Engineer: The site on this Pseudomonas oxidoreductase is mostly loops, mixing acidic side chains with cysteines, glycines and tyrosines. A binder has to cover that surface while compensating its polar groups for the water they lose. Ours is a helical minibinder of 92 residues.

The target is: MPHSTMTFQDTVRPGSSSDGCSSVERCFADFQIDERSLLEILVTADGGHSDYMSGFVSGYPEQNLRFAESLLRCDQPEAEPYRVLIYICPECGDIGCGAYSVQIRRFCGEIIWEAFAYENGYEEPRVIPGVGPFVFSSAPYVRTVKATFEI

The starting binder is: GLSREDLEELVRKMRHKLYRNRRIFREFARRVRGNPGRHREQIEQMERRLELIFERFEREIRRFRSPLARRYYEELRRLYLEILREIDEFGQ

In silico complex, binder last:
């Protein structure tokens, strides 16, 4: 399977005060896989709304560090999978507003992202067919995650 | 915990979810208003998810057993039903 490239694009989710509702502006780093927005890939395949942010959010350095650690999981045994919420609610961060997750594992110098799912904590996680798997070379993956968290 | 602070946090989170769902629905409705029948499955999913969210809130707030909790419940139930009505009327 050919390796994909992961990069990040700075994204602004504008705030608003309309229709009796208000929403907060968020600046976050969106996942790009082979120069395509991962959020767009997920929303298209799932058919849901697109109002999410990644875990790399401007102004939240402690959260950004923890998110980077979750994507790397240097403490996890090789080949053992782990699941990470990669898109969450921009307003509250609570899984109850809907989230996208991915299963990640490290194996033989590769990072594998597979079994993308929608989760909300109210119903069983639902795997989204037709997304991935994506295989990354470990060293570039680690470099881009660390560079993104450190900014 | 069943403190007043716990009650107010539960209510704040639920009010936020309701307003967020209404905003998401209204943005969706603007995009597809020319042909709501074409999007029936998505509309039904929005209703189902909102119902699940409110059912859990009902179970959680029932634990507080106070007049204040009852008043918050009635406030948010009215908002919830208003949102469901908007979605249902749009889907016709």
């Amino acid at each position: 399977m050919p390796h994909s490239t992961m990069t990040f694009q700075d994204t602004v989710r504008p705030g608003s005060s309309s229709d009796g509702c208000s929403s907060v502006e968020r600046c976050f780093a969106d996942f790009q896989i082979d120069e395509r927005s991962l959020l767009e890939i997920l929303v298209t395949a799932d058919g849901g709304h697109s109002d999410y942010m990644s875990g790399f959010v401007s102004g939240y350095p402690e959260q950004n560090l923890r998110f980077a650690e979750s994507l790397l999981r240097c403490d996890q045994p090789e080949a053992e999978p782990y699941r990470v919420l990669i898109y969450i609610c921009p307003e509250c961060g609570d899984i109850g507003c809907g989230a996208y997750s991915v299963q990640i594992r490290r194996f033989c110098g590769e990072i594998i992202w597979e079994a993308f799912a929608y989760e909300n904590g109210y119903e069983e996680p639902r795997v989204i067919p037709g997304v991935g798997p994506f295989v990354f070379s470990s060293a570039p993956y680690v470099r881009t995650v660390k560079a993104t968290f450190e900014i | 915990g069943l403190s007043r602070e716990d009650l107010e946090e539960l209510v704040r989170k639920m009010r936020h979810k309701l307003y967020r769902n209404r905003r998401i629905f209204r943005e969706f409705a603007r995009r597809v208003r020319g042909n709501p029948g074409r999007h029936r499955e998505q509309i039904e999913q929005m209703e189902r998810r909102l119902e699940l969210i409110f059912e859990r809130f009902e179970r959680e707030i029932r634990r507080f057993r106070s007049p204040l909790a009852r008043r918050y419940y009635e406030e948010l139930r009215r908002l919830y039903l208003e949102i469901l009505r908007e979605i249902d009327e749009f889907g016709q």

Analyst: The structures and outcomes here are computed rather than measured, so real binding may differ. Each round mutates the template, meaning the best binder so far, and is judged against it.

Engineer: Would Q45R with R56S hurt the binder's grip?

Analyst: No, predicted binding improves, and this becomes the template. On helix 2, Gln45 only grazes target Arg126, while Arg45 puts a like charge near it. Ser56 still touches target Tyr122 but loses arginine's hydrogen bond to the target's Gly121 backbone. Binder Lys17 gains a hydrogen bond to Tyr122, which may help, though the contacts don't clearly explain the gain.

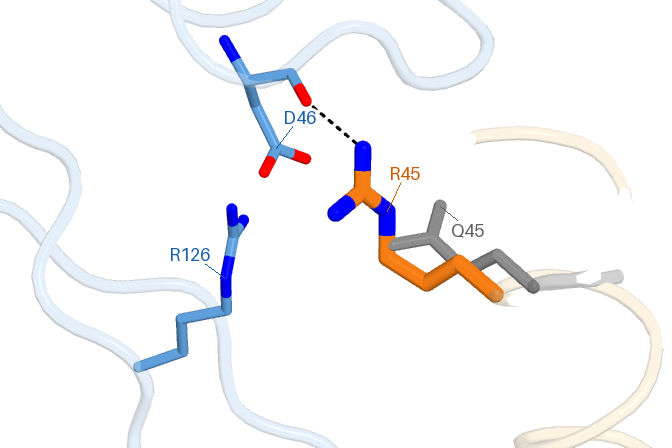
Q45R is shown with the old side chain gray, the new one orange, and target Asp46 and Arg126 blue. Here and below, any dashes link polar atoms that lie close in one sampled model; only those that persist from model to model count as bonds in the text.

Engineer: Could K17N with I53M boost binding?

Analyst: No, predicted binding falls sharply. In the template, Lys17 on helix 1 forms a salt bridge with target Asp94, and Ile53 on helix 2 rests against target Tyr122. Shorter, neutral asparagine cannot make that bridge, a plausible cause, but the variant has no reliable placement to inspect.

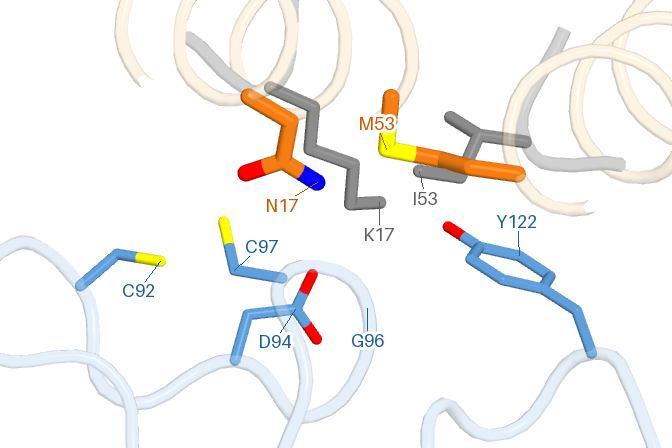
K17N and I53M are shown with target Asp94, Gly96 and Tyr122.

Engineer: What consequence do I53S and D88R have?

Analyst: Essentially none for predicted binding, so the template stays. Ser53 still meets target Tyr122, suggesting isoleucine's bulk is dispensable here. Position 88 on helix 3 has no lasting target contact either way. A salt bridge from binder Arg26 to target Asp19 disappears without evident cost.

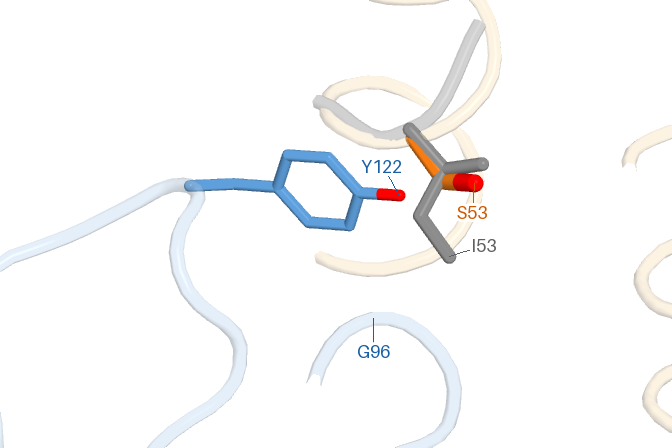
I53S is shown with target Gly96 and Tyr122.

Engineer: Would K17R, I24N and R45S loosen the grip?

Analyst: Yes, modelled binding is far weaker, with no dependable bound arrangement. Arg17 keeps the charge that suits target Asp94 but changes its shape. Asn24 puts a polar group where isoleucine on helix 1 lies against target His49, and Ser45 removes the charge near target Arg126. Their effects cannot be separated.

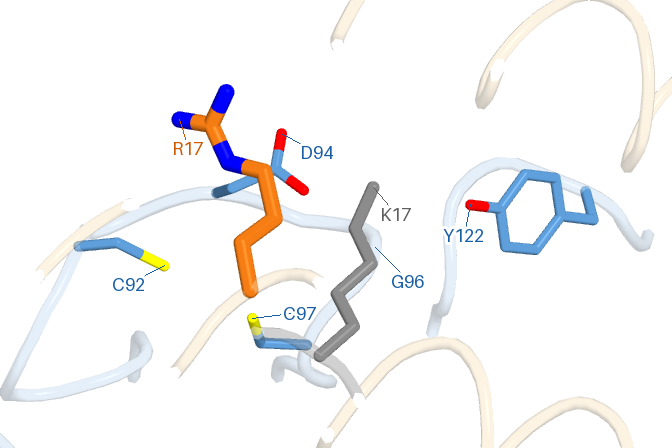
K17R is shown with target Asp94, Gly96 and Tyr122.

Engineer: Could R20Y, I53E and S56N strengthen binding?

Analyst: No, they are predicted to reduce it. Arg20 on helix 1 holds target Asp51 through a salt bridge and a backbone hydrogen bond, and lies against target Cys89 and Cys97. Tyrosine lacks its charge, while the other mutations alter residues facing target Tyr122. The new contacts are too uncertain to assign blame.

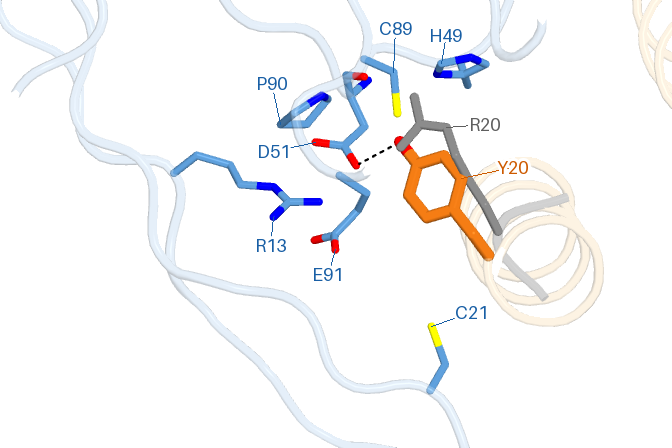
R20Y is shown with target Arg13, Asp51 and Cys89.

Engineer: What do Q42L and R49H do to binding?

Analyst: It becomes much stronger in the prediction, and both carry forward. On helix 2, Leu42 settles against target Gly47, which glutamine only brushes. Arg49 touches target Tyr118 and pairs with Glu123, but sits near the target's positive Arg126. Binder His49 instead hydrogen-bonds to the target's Gly96 backbone and nestles against Cys97, Asn120 and Tyr122, so a compact, largely neutral ring may fit better. Binder Arg45 also gains a salt bridge to target Asp46, while Lys17 loses its bond to target Tyr122.

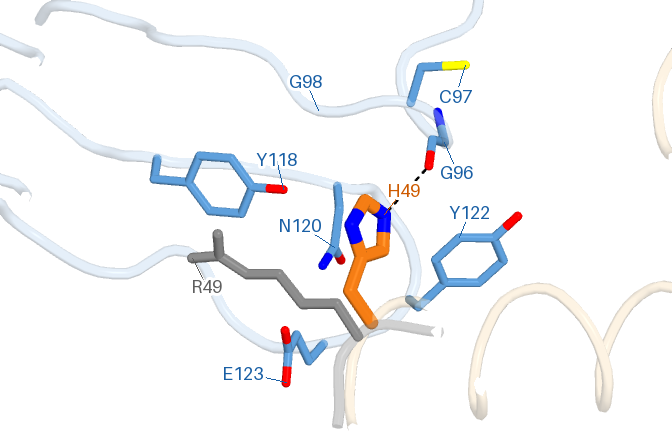
R49H is shown with target Gly96, Cys97, Asn120 and Tyr122.

Engineer: Would R23G with H49R hurt the grip?

Analyst: Yes, severely, according to the prediction, which finds no trustworthy placement. Arginine displaces the histidine that bonds to target Gly96. Gly23 removes the side chain that pairs with target Asp51, and glycine's flexibility may also destabilize helix 1. Either mutation could be responsible.

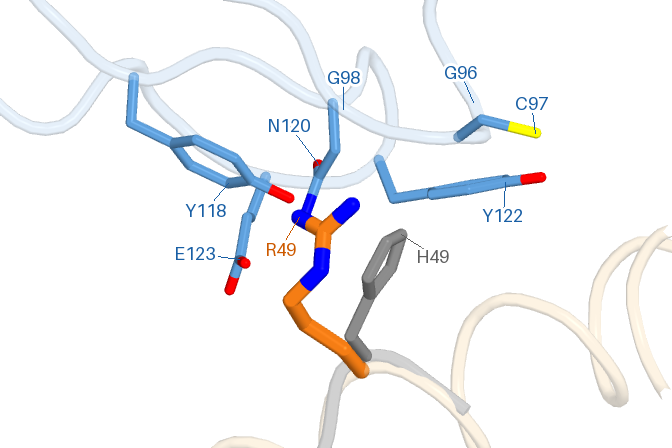
H49R is laid onto the earlier design's pose, beside target Gly96, Tyr118 and Glu123.

Engineer: Could K17H with R20Y improve affinity?

Analyst: No, predicted affinity drops. His17 touches target Cys97 but loses the salt bridge to Asp94, which binder Lys13 picks up. Tyr20 hydrogen-bonds to both the side chain and backbone of target Asp51, suggesting that such bonds may not replace a charge pair. Binder His49 also loses contact with target Tyr122.

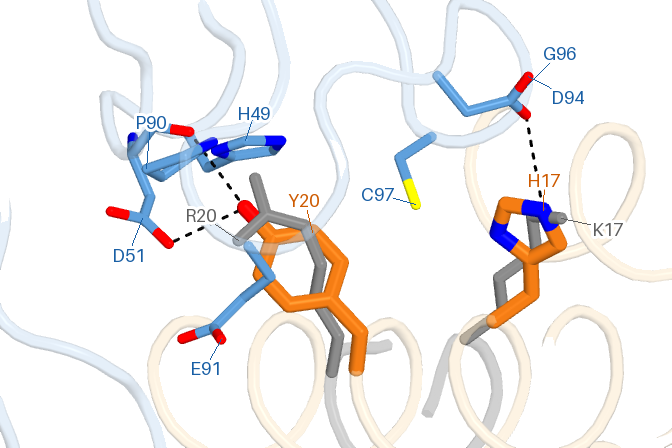
R20Y and K17H are shown with target Asp51, Asp94 and Cys97.

Engineer: What follows from I53S with S56R?

Analyst: Computed binding becomes much weaker, and the binder's position is unresolved. Both template residues touch target Tyr122. Since Ser53 is tolerated earlier, bulky Arg56 is a suspect, but the template has changed since then, and the combination may matter.

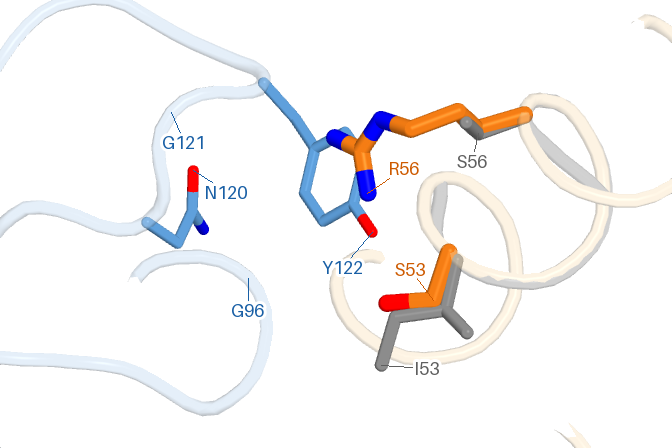
I53S and S56R are laid onto the earlier design's pose, beside target Gly121 and Tyr122.

Engineer: Would Y19R, R20M and R45K weaken the hold?

Analyst: Yes, the predicted hold is far weaker, and the binder sits differently. Tyr19 on helix 1 leans on target Cys21, whereas Arg19 finds no stable partner. Met20 touches target Cys97 but loses Asp51. Lys45 gives up target Asp46 and merely skims Gly121 and Tyr122. Losing these anchors together may explain the shift.

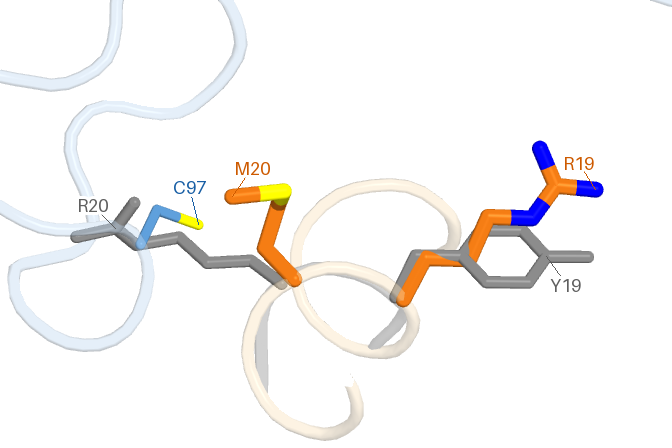
R20M and Y19R are shown with target Cys97, with the old binder laid onto the new pose.

Engineer: Could R20W with R48Y boost binding?

Analyst: No, a large loss is expected. Trp20 lies against target His49, Cys89, Glu91 and Cys97 but makes no bond to Asp51. On helix 2, Tyr48 rests on target Glu123, which arginine hardly reaches. The added packing apparently cannot repay the lost polar interactions.

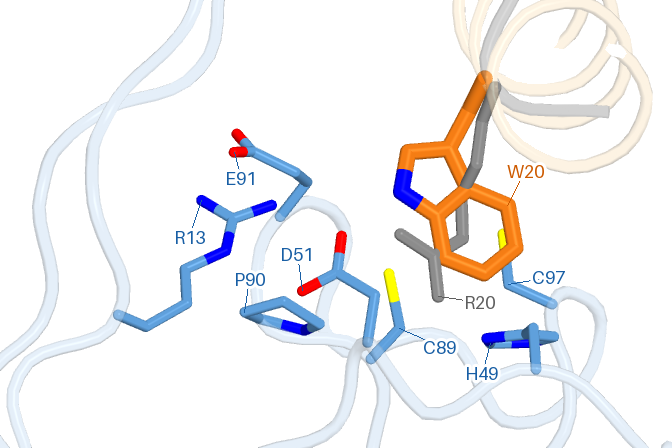
R20W is shown with target His49, Asp51, Cys89 and Glu91.

Engineer: How do R20Y, E51R and I53E affect binding?

Analyst: It is predicted to become much weaker. Tyr20 trades the salt bridge with target Asp51 for a hydrogen bond, and binder Lys17 loses its bridge to target Asp94. Glu53 still touches target Tyr122 but brings negative charge toward an acidic surface. Binder position 51, on helix 2, stays out of steady contact. New contacts from binder Tyr19, Arg23 and Arg31 to target Gly20, Ser23 and Gly48, respectively, don't appear to compensate.

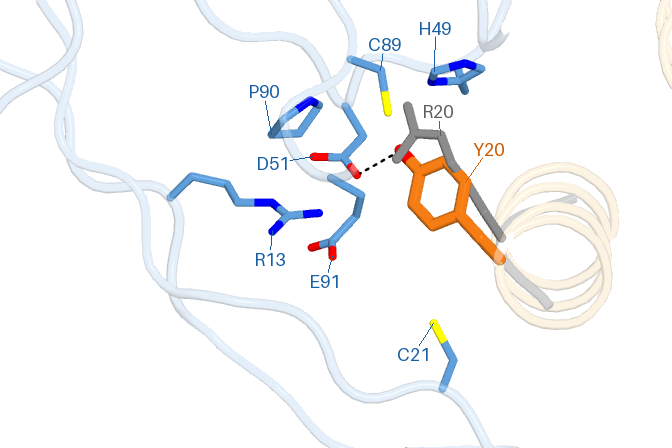
R20Y is shown with target Cys21, Asp51, Cys89 and Glu91.

Engineer: Would H16I with I53M hurt the grip?

Analyst: No, predicted binding holds about steady, and the template stays. On helix 1, Ile16 keeps histidine's contact with target Glu91 but loses Cys92, while binder Arg20 now also touches Glu91. Met53 meets target Tyr122 as isoleucine does. That tolerance hints that K17N is the costlier partner in the earlier pairing with I53M.

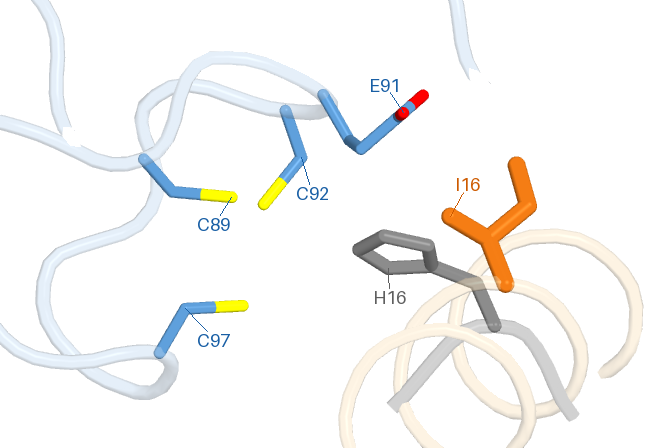
H16I is shown with target Glu91 and Cys92.

Engineer: Could R20A, R45E and S56I tighten binding?

Analyst: No, modelled binding falls steeply, leaving no credible placement. Ala20 cannot pair with target Asp51, Glu45 would face target Asp46 with a like charge, and Ile56 adds bulk beside target Tyr122. Lost charge pairing is a reasonable but unproven explanation.

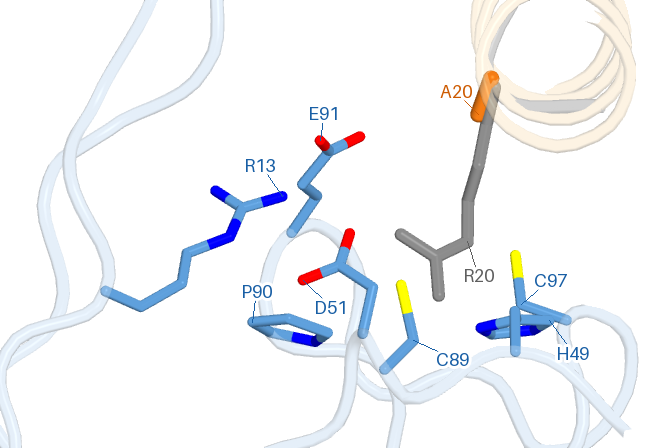
R20A is laid onto the earlier design's pose, beside target Asp51, Cys89 and Cys97.

Engineer: What consequence do H16M, L42Q and D88R have?

Analyst: Predicted binding becomes stronger, and all three are kept. Met16 touches target Glu91 and Cys92 as histidine does, Gln42 keeps leucine's contact with target Gly47, and Arg88 has no lasting partner, so these contacts don't explain the gain. Doing well without Leu42 does suggest that R49H matters more in their shared round.

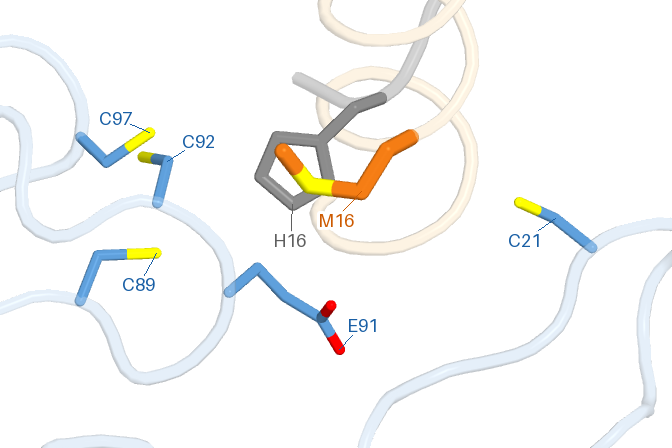
H16M is shown with target Glu91 and Cys92.

Engineer: Which design comes out best overall?

Analyst: That latest one, which differs from the start by H16M, Q45R, R49H, R56S and D88R. Its interface is confidently modelled, and its predicted binding is far better than the starting binder's.

Its sequence is: GLSREDLEELVRKMRMKLYRNRRIFREFARRVRGNPGRHREQIERMERHLELIFESFEREIRRFRSPLARRYYEELRRLYLEILREIREFGQ

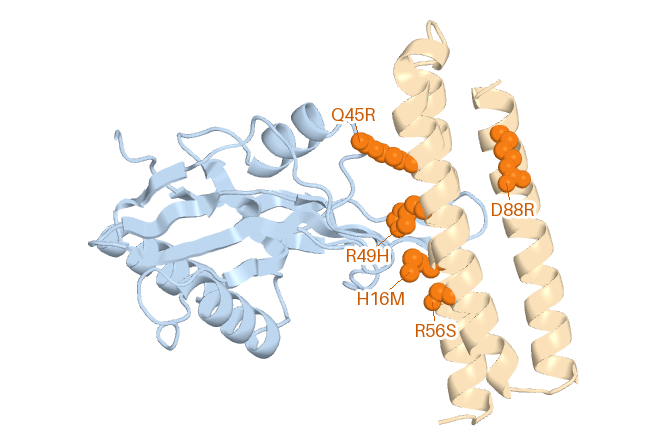
The whole final complex has the target pale blue, the binder pale orange, and side chains that differ from the start as orange spheres.

Engineer: So what does this target want from a binder?

Analyst: On helix 1, the predictions favor arginines at 20 and 23 to pair with target Asp51, despite the target's nearby Arg13. They also favor Lys17, although in the final complex it rests on target Cys97 without the Asp94 bridge. Met16, Tyr19 and Ile24 supply the surrounding packing. On helix 2, they favor Arg45 for target Asp46 and a compact, hydrogen-bonding histidine at 49 for target Gly96 and Tyr118, with Leu52 and a small Ser56 against target Tyr122.

Positions 16 and 42 accept some variety, as 53 does in some combinations. The predictions argue against aromatic, aliphatic or small replacements for Arg20, against replacing Lys17, and against restoring arginine at 49 or 56. Every round combines mutations, so each of these preferences is an inference.